Side-chain changes in a minibinder against a DUF2829 protein

The target was a bacterial protein containing a DUF2829 domain, represented by this sequence: MGPSDFGSALAYLAQGDRVARAGWNGKGMWLVQASGGNFKIGDRIEGDLLPFIVMKTADDKFVPWLASQTDILATDWRLVN

Its site combined helical residues, including Phe6, Leu10, Gln69 and Ile72, with strand residues such as Phe39, Phe52 and Ile53, and loops around Leu50 and Leu66.

The starting design was a minibinder of 68 residues: SKEFVSPEEFTLYLAGRSTAQLYRYAGKLNKPIIDLFIELKQGYEAFMKTGKAEDADRALEALEKLEQ

Here is the predicted structure of the unmutated complex.
């Protein structure tokens, strides 16, 4: 069936599934967990990134995603093919 | 203790740590916890607009409370 509340959406994200809000109206926006890994920023900082959630935006960019109040409280989460 | 070279570095740092807390609190989200996530995002968005250390500190303080 798929998620509806945010807690369920998180469970699917942890499994590697893609999720989206139904309210995003099919704009090609969805979330997926990125595994993280070893990363170097500039010349002086290197380390392992923790897993994090990325959003695929409507204009085909991938950006780190931070949950908003409206996302946390939403009940229209769906799986994305 | 943590140095940030760019907005992208700060964003990735927050994304990883806050995601860990989302998983930790999944199924246990209550108003005090949700308010901390809101404060984290508000401080992040403020920092991305202003570049002020106090806005970054606001986000980090919320994150530290989530992590306790």
């Amino acid at each position: 069936m798929g998620p509806s509340d945010f807690g369920s959406a998180l469970a699917y994200l942890a499994q590697g599934d893609r999720v989206a809000r139904a309210g995003w109206n099919g704009k090609g926006m969805w979330l997926v967990q990125a595994s993280g890994g070893n990363f170097k920023i500039g010349d002086r900082i290197e380390g392992d990134l923790l897993p994090f959630i990325v959003m695929k935006t409507a204009d085909d960019k991938f950006v780190p995603w931070l949950a908003s109040q409206t996302d946390i409280l939403a009940t229209d989460w769906r799986l994305v093919n | 203790s943590k140095e940030f070279v760019s907005p992208e570095e700060f964003t990735l740092y927050l994304a990883g740590r806050s995601t860990a807390q989302l998983y930790r609190y999944a199924g246990k989200l209550n108003k005090p916890i949700i308010d901390l996530f809101i404060e984290l995002k508000q401080g992040y968005e403020a920092f991305m607009k202003t570049g002020k250390a106090e806005d970054a500190d606001r986000a980090l303080e919320a994150l530290e409370k989530l992590e306790q």

All structures and binding outcomes described here were inferred by computation, and none was observed in an experiment. Each variant carried one mutation and was compared with the template, meaning the best design up to that point. The first template was the starting design, which the model could not place reliably on the target.

E9V replaced a glutamate in the binder's first helix, a residue with no assignable contacts. By the model, the variant was less likely to bind than the template. It had no dependable placement either, so contacts could not explain the difference.

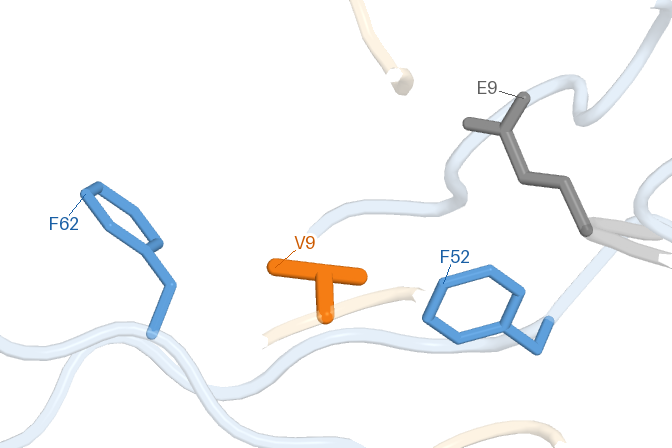
E9V near target Phe52 and Phe62, with the old binder laid onto the new pose, the old side chain gray, the new one orange and target residues blue. Each close-up shows one of several predicted models, with close polar atoms joined by dashes; the text counts only contacts that most of the models share.

Y23R exchanged an aromatic residue of the same helix, its partners likewise unknown, for a positively charged one. The result was inferior by the score. The arrangement of the complex remained uncertain, leaving the cause open, and the binder kept Tyr23.

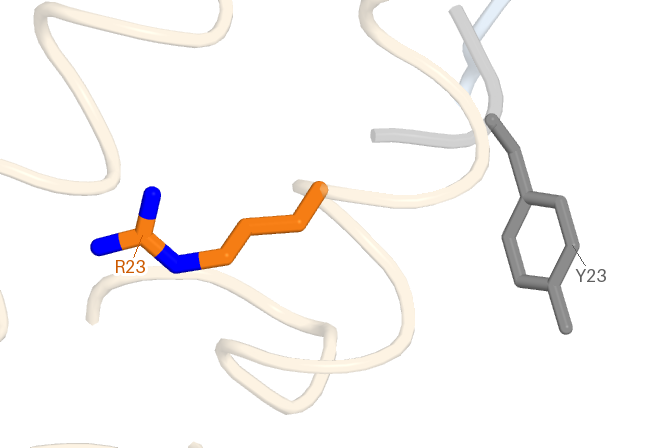
Y23R, with the old binder laid onto the new pose and no target residue near enough to draw.

T19V changed binder Thr19, also in the first helix and without established contacts. The model rated this variant less likely to bind, and it again gave no trustworthy pose. Valine has roughly threonine's shape with a methyl in place of the hydroxyl, which suggested that the hydroxyl was useful.

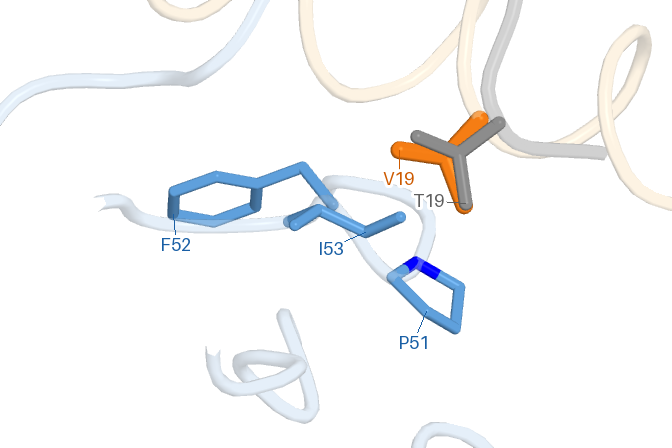
T19V beside target Pro51, Phe52 and Ile53.

T19M put a longer, flexible side chain in place of the same threonine. By the score it was inferior to the template, and its position on the target was unresolved. Methionine also lacks a hydroxyl, so the same tentative reading applied.

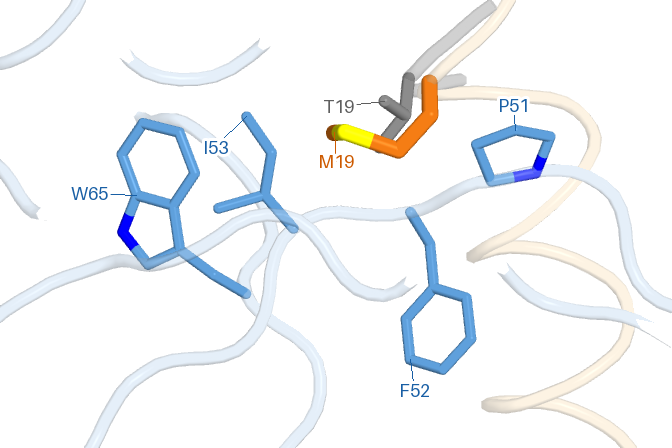
T19M with target Pro51, Phe52, Ile53 and Trp65.

I38N replaced an isoleucine in the binder's second helix, whose contacts could not be assigned, with a small amide. This variant was far more likely to bind, by the model, and became the template. The complex now had a well-defined pose, in which Asn38 rested against target Gln69 and hydrogen-bonded to its backbone. A polar side chain probably suited this polar spot better than a branched hydrocarbon, although the hydrogen bond itself need not have been the cause.

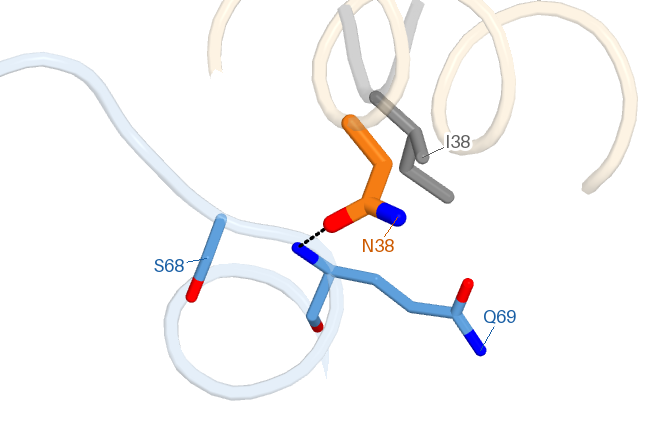
I38N next to target Ser68 and Gln69.

T19F altered binder Thr19, which in the new template lay against target Phe52 and Ile53 and hydrogen-bonded to the backbone of Ile53. The variant was far inferior by the score, and the model could no longer settle on a pose. The ring probably crowded the target strand. Like valine and methionine, phenylalanine also offered no side-chain hydrogen bond, a plausible common reason for all three outcomes.

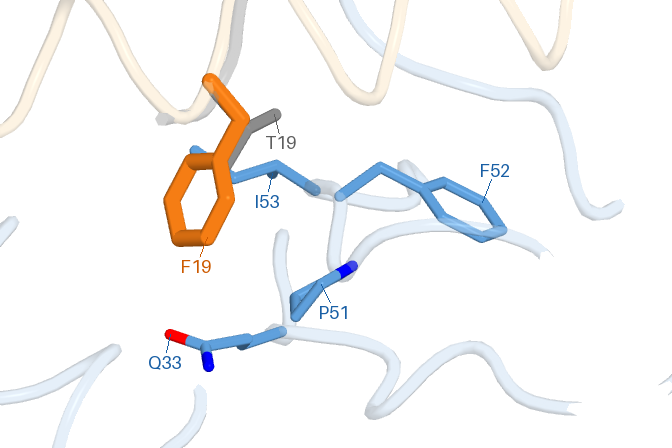
T19F among target Gln33, Pro51, Phe52 and Ile53.

L29F changed a leucine in the loop between the binder's first and second helices, where it touched target Phe6 and Ile72. The model judged the variant more likely to bind. Phe29 kept both partners and reached target Leu10, which binder Ala26 now touched too. The broader ring seemed to cover this hydrophobic patch more fully, and the template became L29F + I38N.

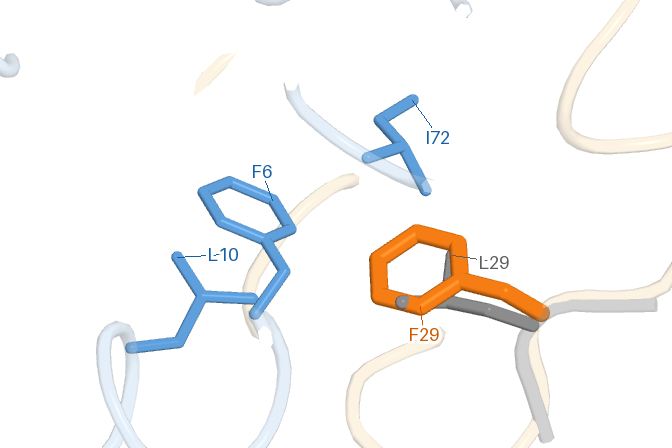
L29F with target Phe6, Leu10 and Ile72.

K41E reversed the charge of binder Lys41, a second-helix residue that lay against target Leu66 and Ser68 and hydrogen-bonded to the Leu66 backbone. By the score, little changed. Glu41 lacked the hydrogen bond but touched target Leu66, Ala67 and Ser68, suggesting that neither the bond nor the positive charge was essential. The template kept its lysine.

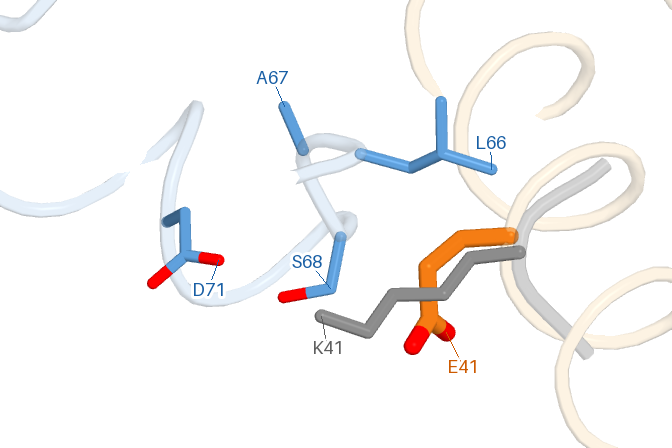
K41E alongside target Leu66, Ala67, Ser68 and Asp71.

L22P replaced a first-helix leucine that nestled against target Phe6, Leu10 and Ala67. Binding became far less likely, by the model, and no reliable pose remained. Proline lacks the backbone amide hydrogen that a helix uses for its internal bonds, so it probably distorted the helix while also removing a hydrophobic anchor.

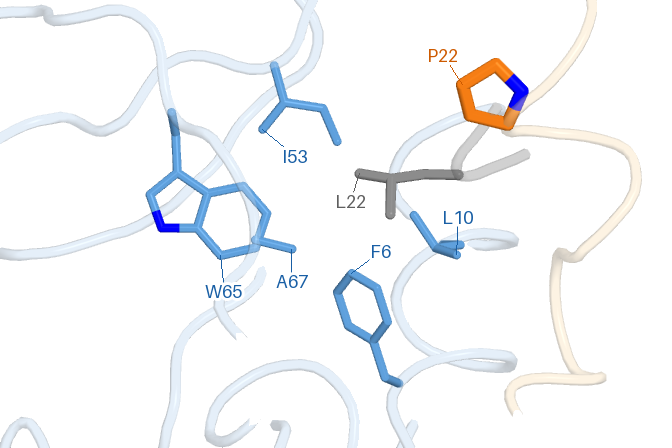
L22P laid onto the earlier design's pose, with target Phe6, Leu10, Ile53, Trp65 and Ala67.

K41Q substituted a neutral amide for the binder lysine that met target Leu66 and Ser68. This variant was about as likely to bind as the template, by the model, and was not carried forward. Like glutamate, glutamine lost the backbone hydrogen bond and lay along target Leu66, Ala67 and Ser68. A fairly long polar side chain apparently sufficed, whatever its charge.

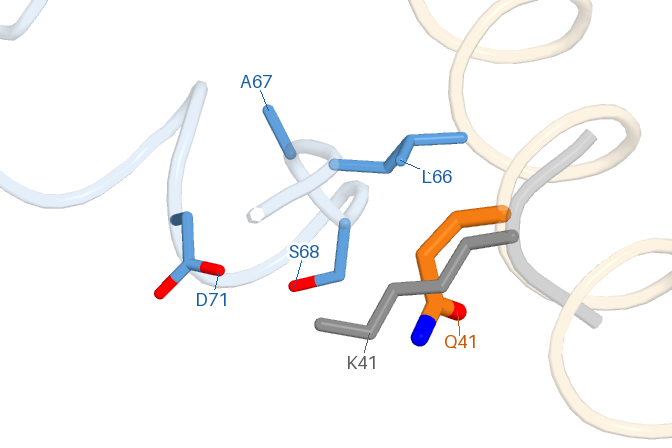
K41Q alongside target Leu66, Ala67, Ser68 and Asp71.

R17P changed a first-helix arginine that only grazed target Leu50. The variant proved far inferior by the score and could not be placed with confidence. Losing so slight a contact hardly explained the outcome. More plausibly, proline disturbed the helix that presented binder Thr19, Leu22 and Tyr23 to the target.

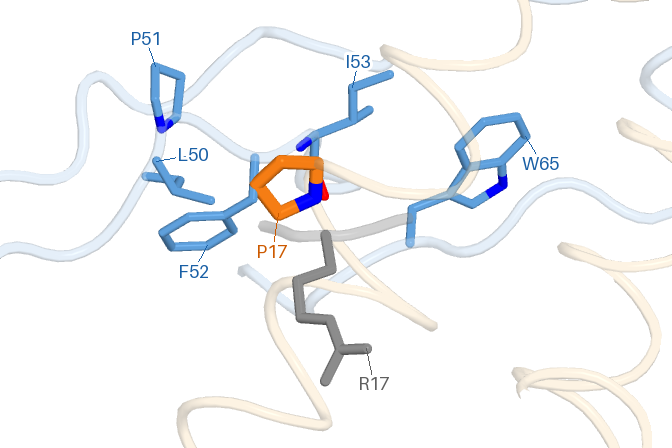
R17P laid onto the earlier design's pose, near target Leu50, Pro51, Phe52, Ile53 and Trp65.

F37I replaced a second-helix phenylalanine that leaned on target Ile72. According to the model, the variant was less likely to bind. Ile37 still touched the same residue, so no lost partner accounted for the result. The smaller, branched side chain may have filled the space less well or given less support to the binder's own fold.

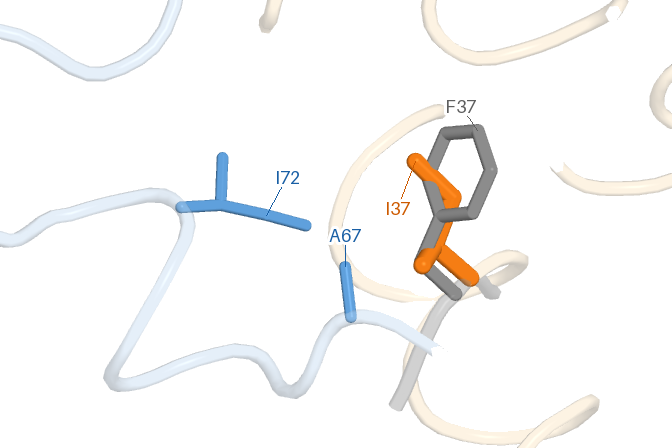
F37I beside target Ala67 and Ile72.

L22I swapped binder Leu22, in contact with target Phe6, Leu10 and Ala67, for its isomer. The outcome was inferior by the score. Ile22 retained those partners, while elsewhere binder Tyr23 gained a hydrogen bond to the backbone of target Ala14 and binder Ala26 lost touch with target Leu10. Branching nearer the backbone may have shifted how the helix sat. Together with the proline variant, this suggested a preference for leucine's shape and its ease in forming helices.

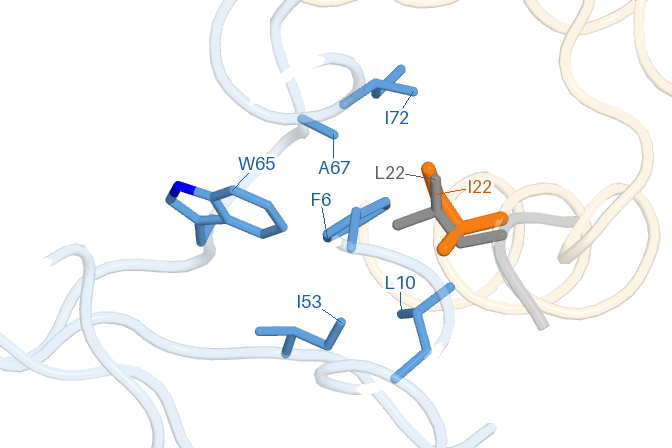
L22I among target Phe6, Leu10, Ile53, Trp65, Ala67 and Ile72.

I34V shortened a second-helix isoleucine that touched target Gln69, Ile72 and Leu73. The variant was roughly level with the template by the score. Val34 kept target Gln69 and Leu73 but no longer reached Ile72, and binder Ala26 parted from target Leu10. Those contacts appeared dispensable in this setting, and the template stayed as it was.

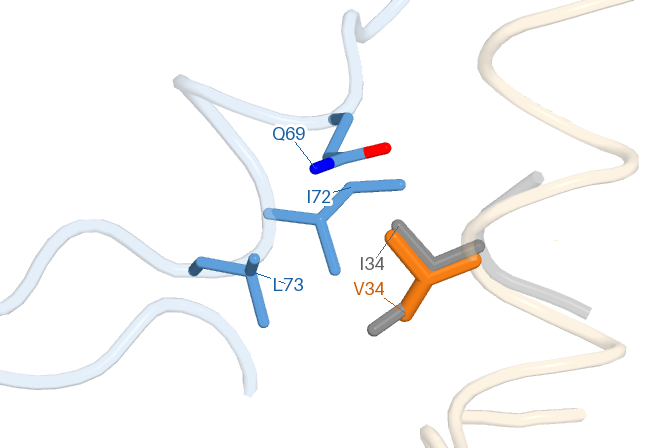
I34V with target Gln69, Ile72 and Leu73.

G16R added a long side chain to the first helix, where glycine had only brushed target Leu50, Pro51 and Phe52. By the score, this variant was superior. Arg16 lay against target Leu50 and Phe52 and hydrogen-bonded to the Leu50 backbone, although binder Leu12 lost its contact with target Leu49. Arginine's hydrocarbon stem and polar tip probably suited a hydrophobic surface with an accessible backbone, and replacing glycine may also have steadied the helix. The template became G16R + L29F + I38N.

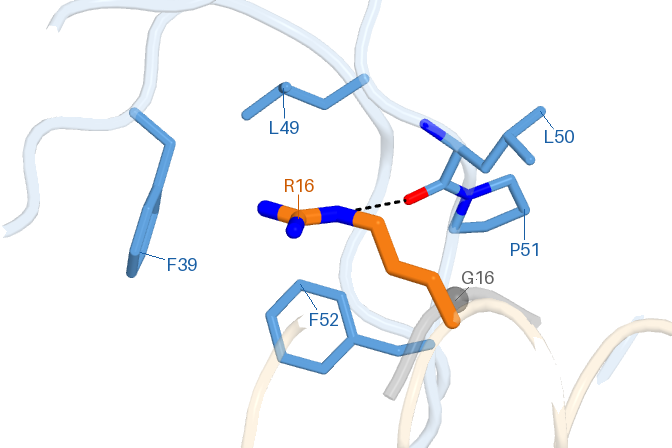
G16R with target Phe39, Leu49, Leu50, Pro51 and Phe52.

L14E put a negative charge in place of a first-helix leucine that made only glancing contact with target Leu66. The model found the variant far less likely to bind and gave it no dependable pose. The interface contacts did not explain so large an effect. Leu14 may have helped hold the binder's helices together, a role poorly suited to glutamate.

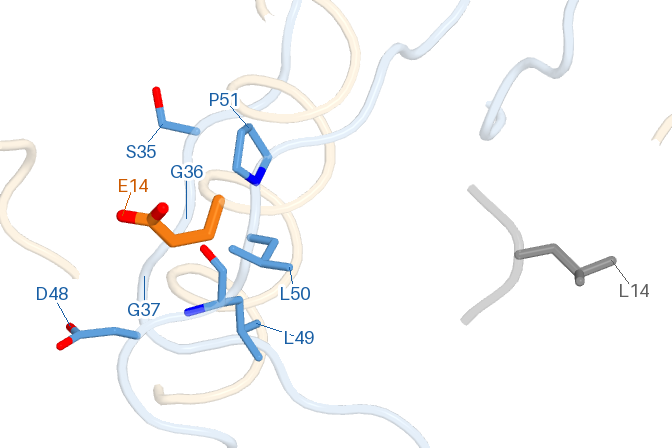
L14E laid onto the earlier design's pose, with target Ser35 to Gly37 and Asp48 to Pro51.

L12R replaced another first-helix leucine, this one resting on target Phe39 and Phe52. It came out far inferior by the score. Arg12 left both rings and merely skimmed target Pro64, and binder Ala26 lost its contact with target Leu10. A charged group was probably a poor match for the aromatic patch that leucine had covered.

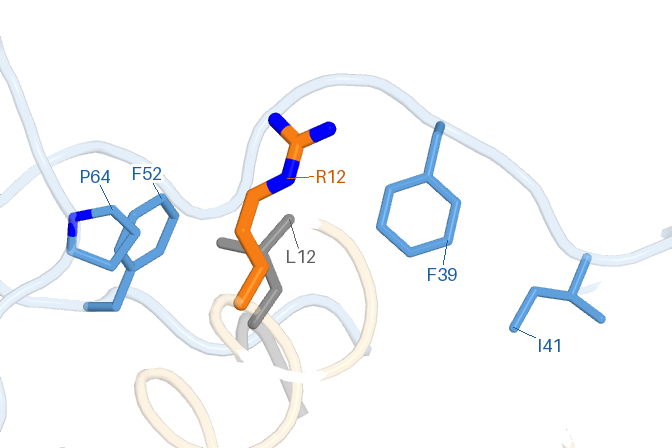
L12R near target Phe39, Ile41, Phe52 and Pro64.

N38H changed binder Asn38, which touched target Gln69 and hydrogen-bonded to its backbone. The modelled likelihood of binding stayed about the same. His38 still touched Gln69 but made no hydrogen bond, while binder Leu12 gained contact with target Pro64. This suggested that the earlier benefit of asparagine owed more to polarity, or to removing isoleucine, than to one particular bond. The template retained Asn38.

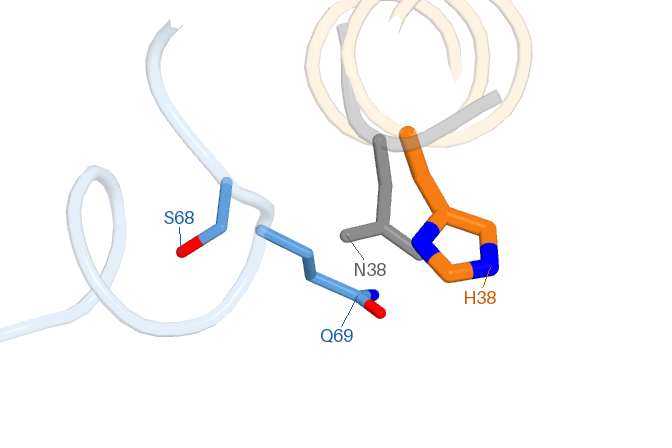
N38H next to target Ser68 and Gln69.

Y23K replaced binder Tyr23, which lay across target Leu10, Ala14 and Gln33 and hydrogen-bonded to Gln33. By the score, variant and template were comparable, and the tyrosine stayed. Lys23 kept only the hydrogen bond to target Gln33, and binder Ala26 no longer met target Leu10. The ring therefore seemed dispensable here. Yet a hydrogen-bond donor was not the whole explanation, since arginine had been inferior in the starting design, albeit in a different background.

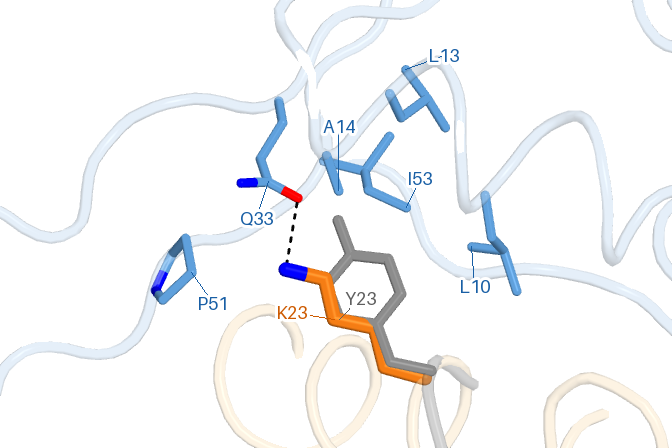
Y23K among target Leu10, Leu13, Ala14, Gln33, Pro51 and Ile53.

The best design overall was G16R + L29F + I38N. By the model, it was far more likely to bind than the starting design, and its interface was predicted with confidence.

Its sequence was: SKEFVSPEEFTLYLARRSTAQLYRYAGKFNKPIIDLFNELKQGYEAFMKTGKAEDADRALEALEKLEQ

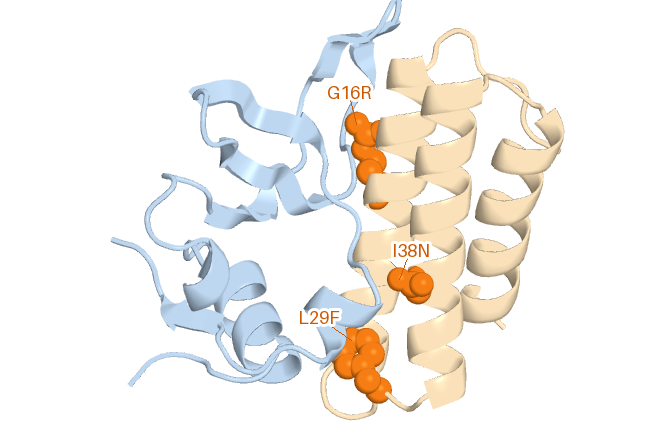
The whole final complex, with the target pale blue, the binder pale orange and the side chains changed by G16R + L29F + I38N as orange spheres.

Taken together, the predictions favored a binder that covered two hydrophobic patches and set polar groups beside the target's accessible backbone. On the patch formed by target Phe6, Leu10 and Ile72, they preferred leucine at binder position 22 and phenylalanines at 29 and 37. On the patch around target Phe39 and Phe52, they preferred leucine at binder position 12, with arginine at 16 reaching the backbone of target Leu50. Binder position 19 was best served by threonine, whose small hydroxyl-bearing side chain met the backbone of target Ile53, and position 38 by a polar residue, asparagine or histidine, against target Gln69.

There was more latitude elsewhere in the binder, where position 41 accepted lysine, glutamate or glutamine, 34 accepted isoleucine or valine, and 23 accepted tyrosine or lysine. The predictions disfavored proline within the first helix, charged replacements for Leu12 and Leu14, hydrophobic replacements for Thr19, and isoleucine at 22, 37 or 38. They also favored keeping the residues that probably supported the binder's own fold, even where those residues scarcely reached the target.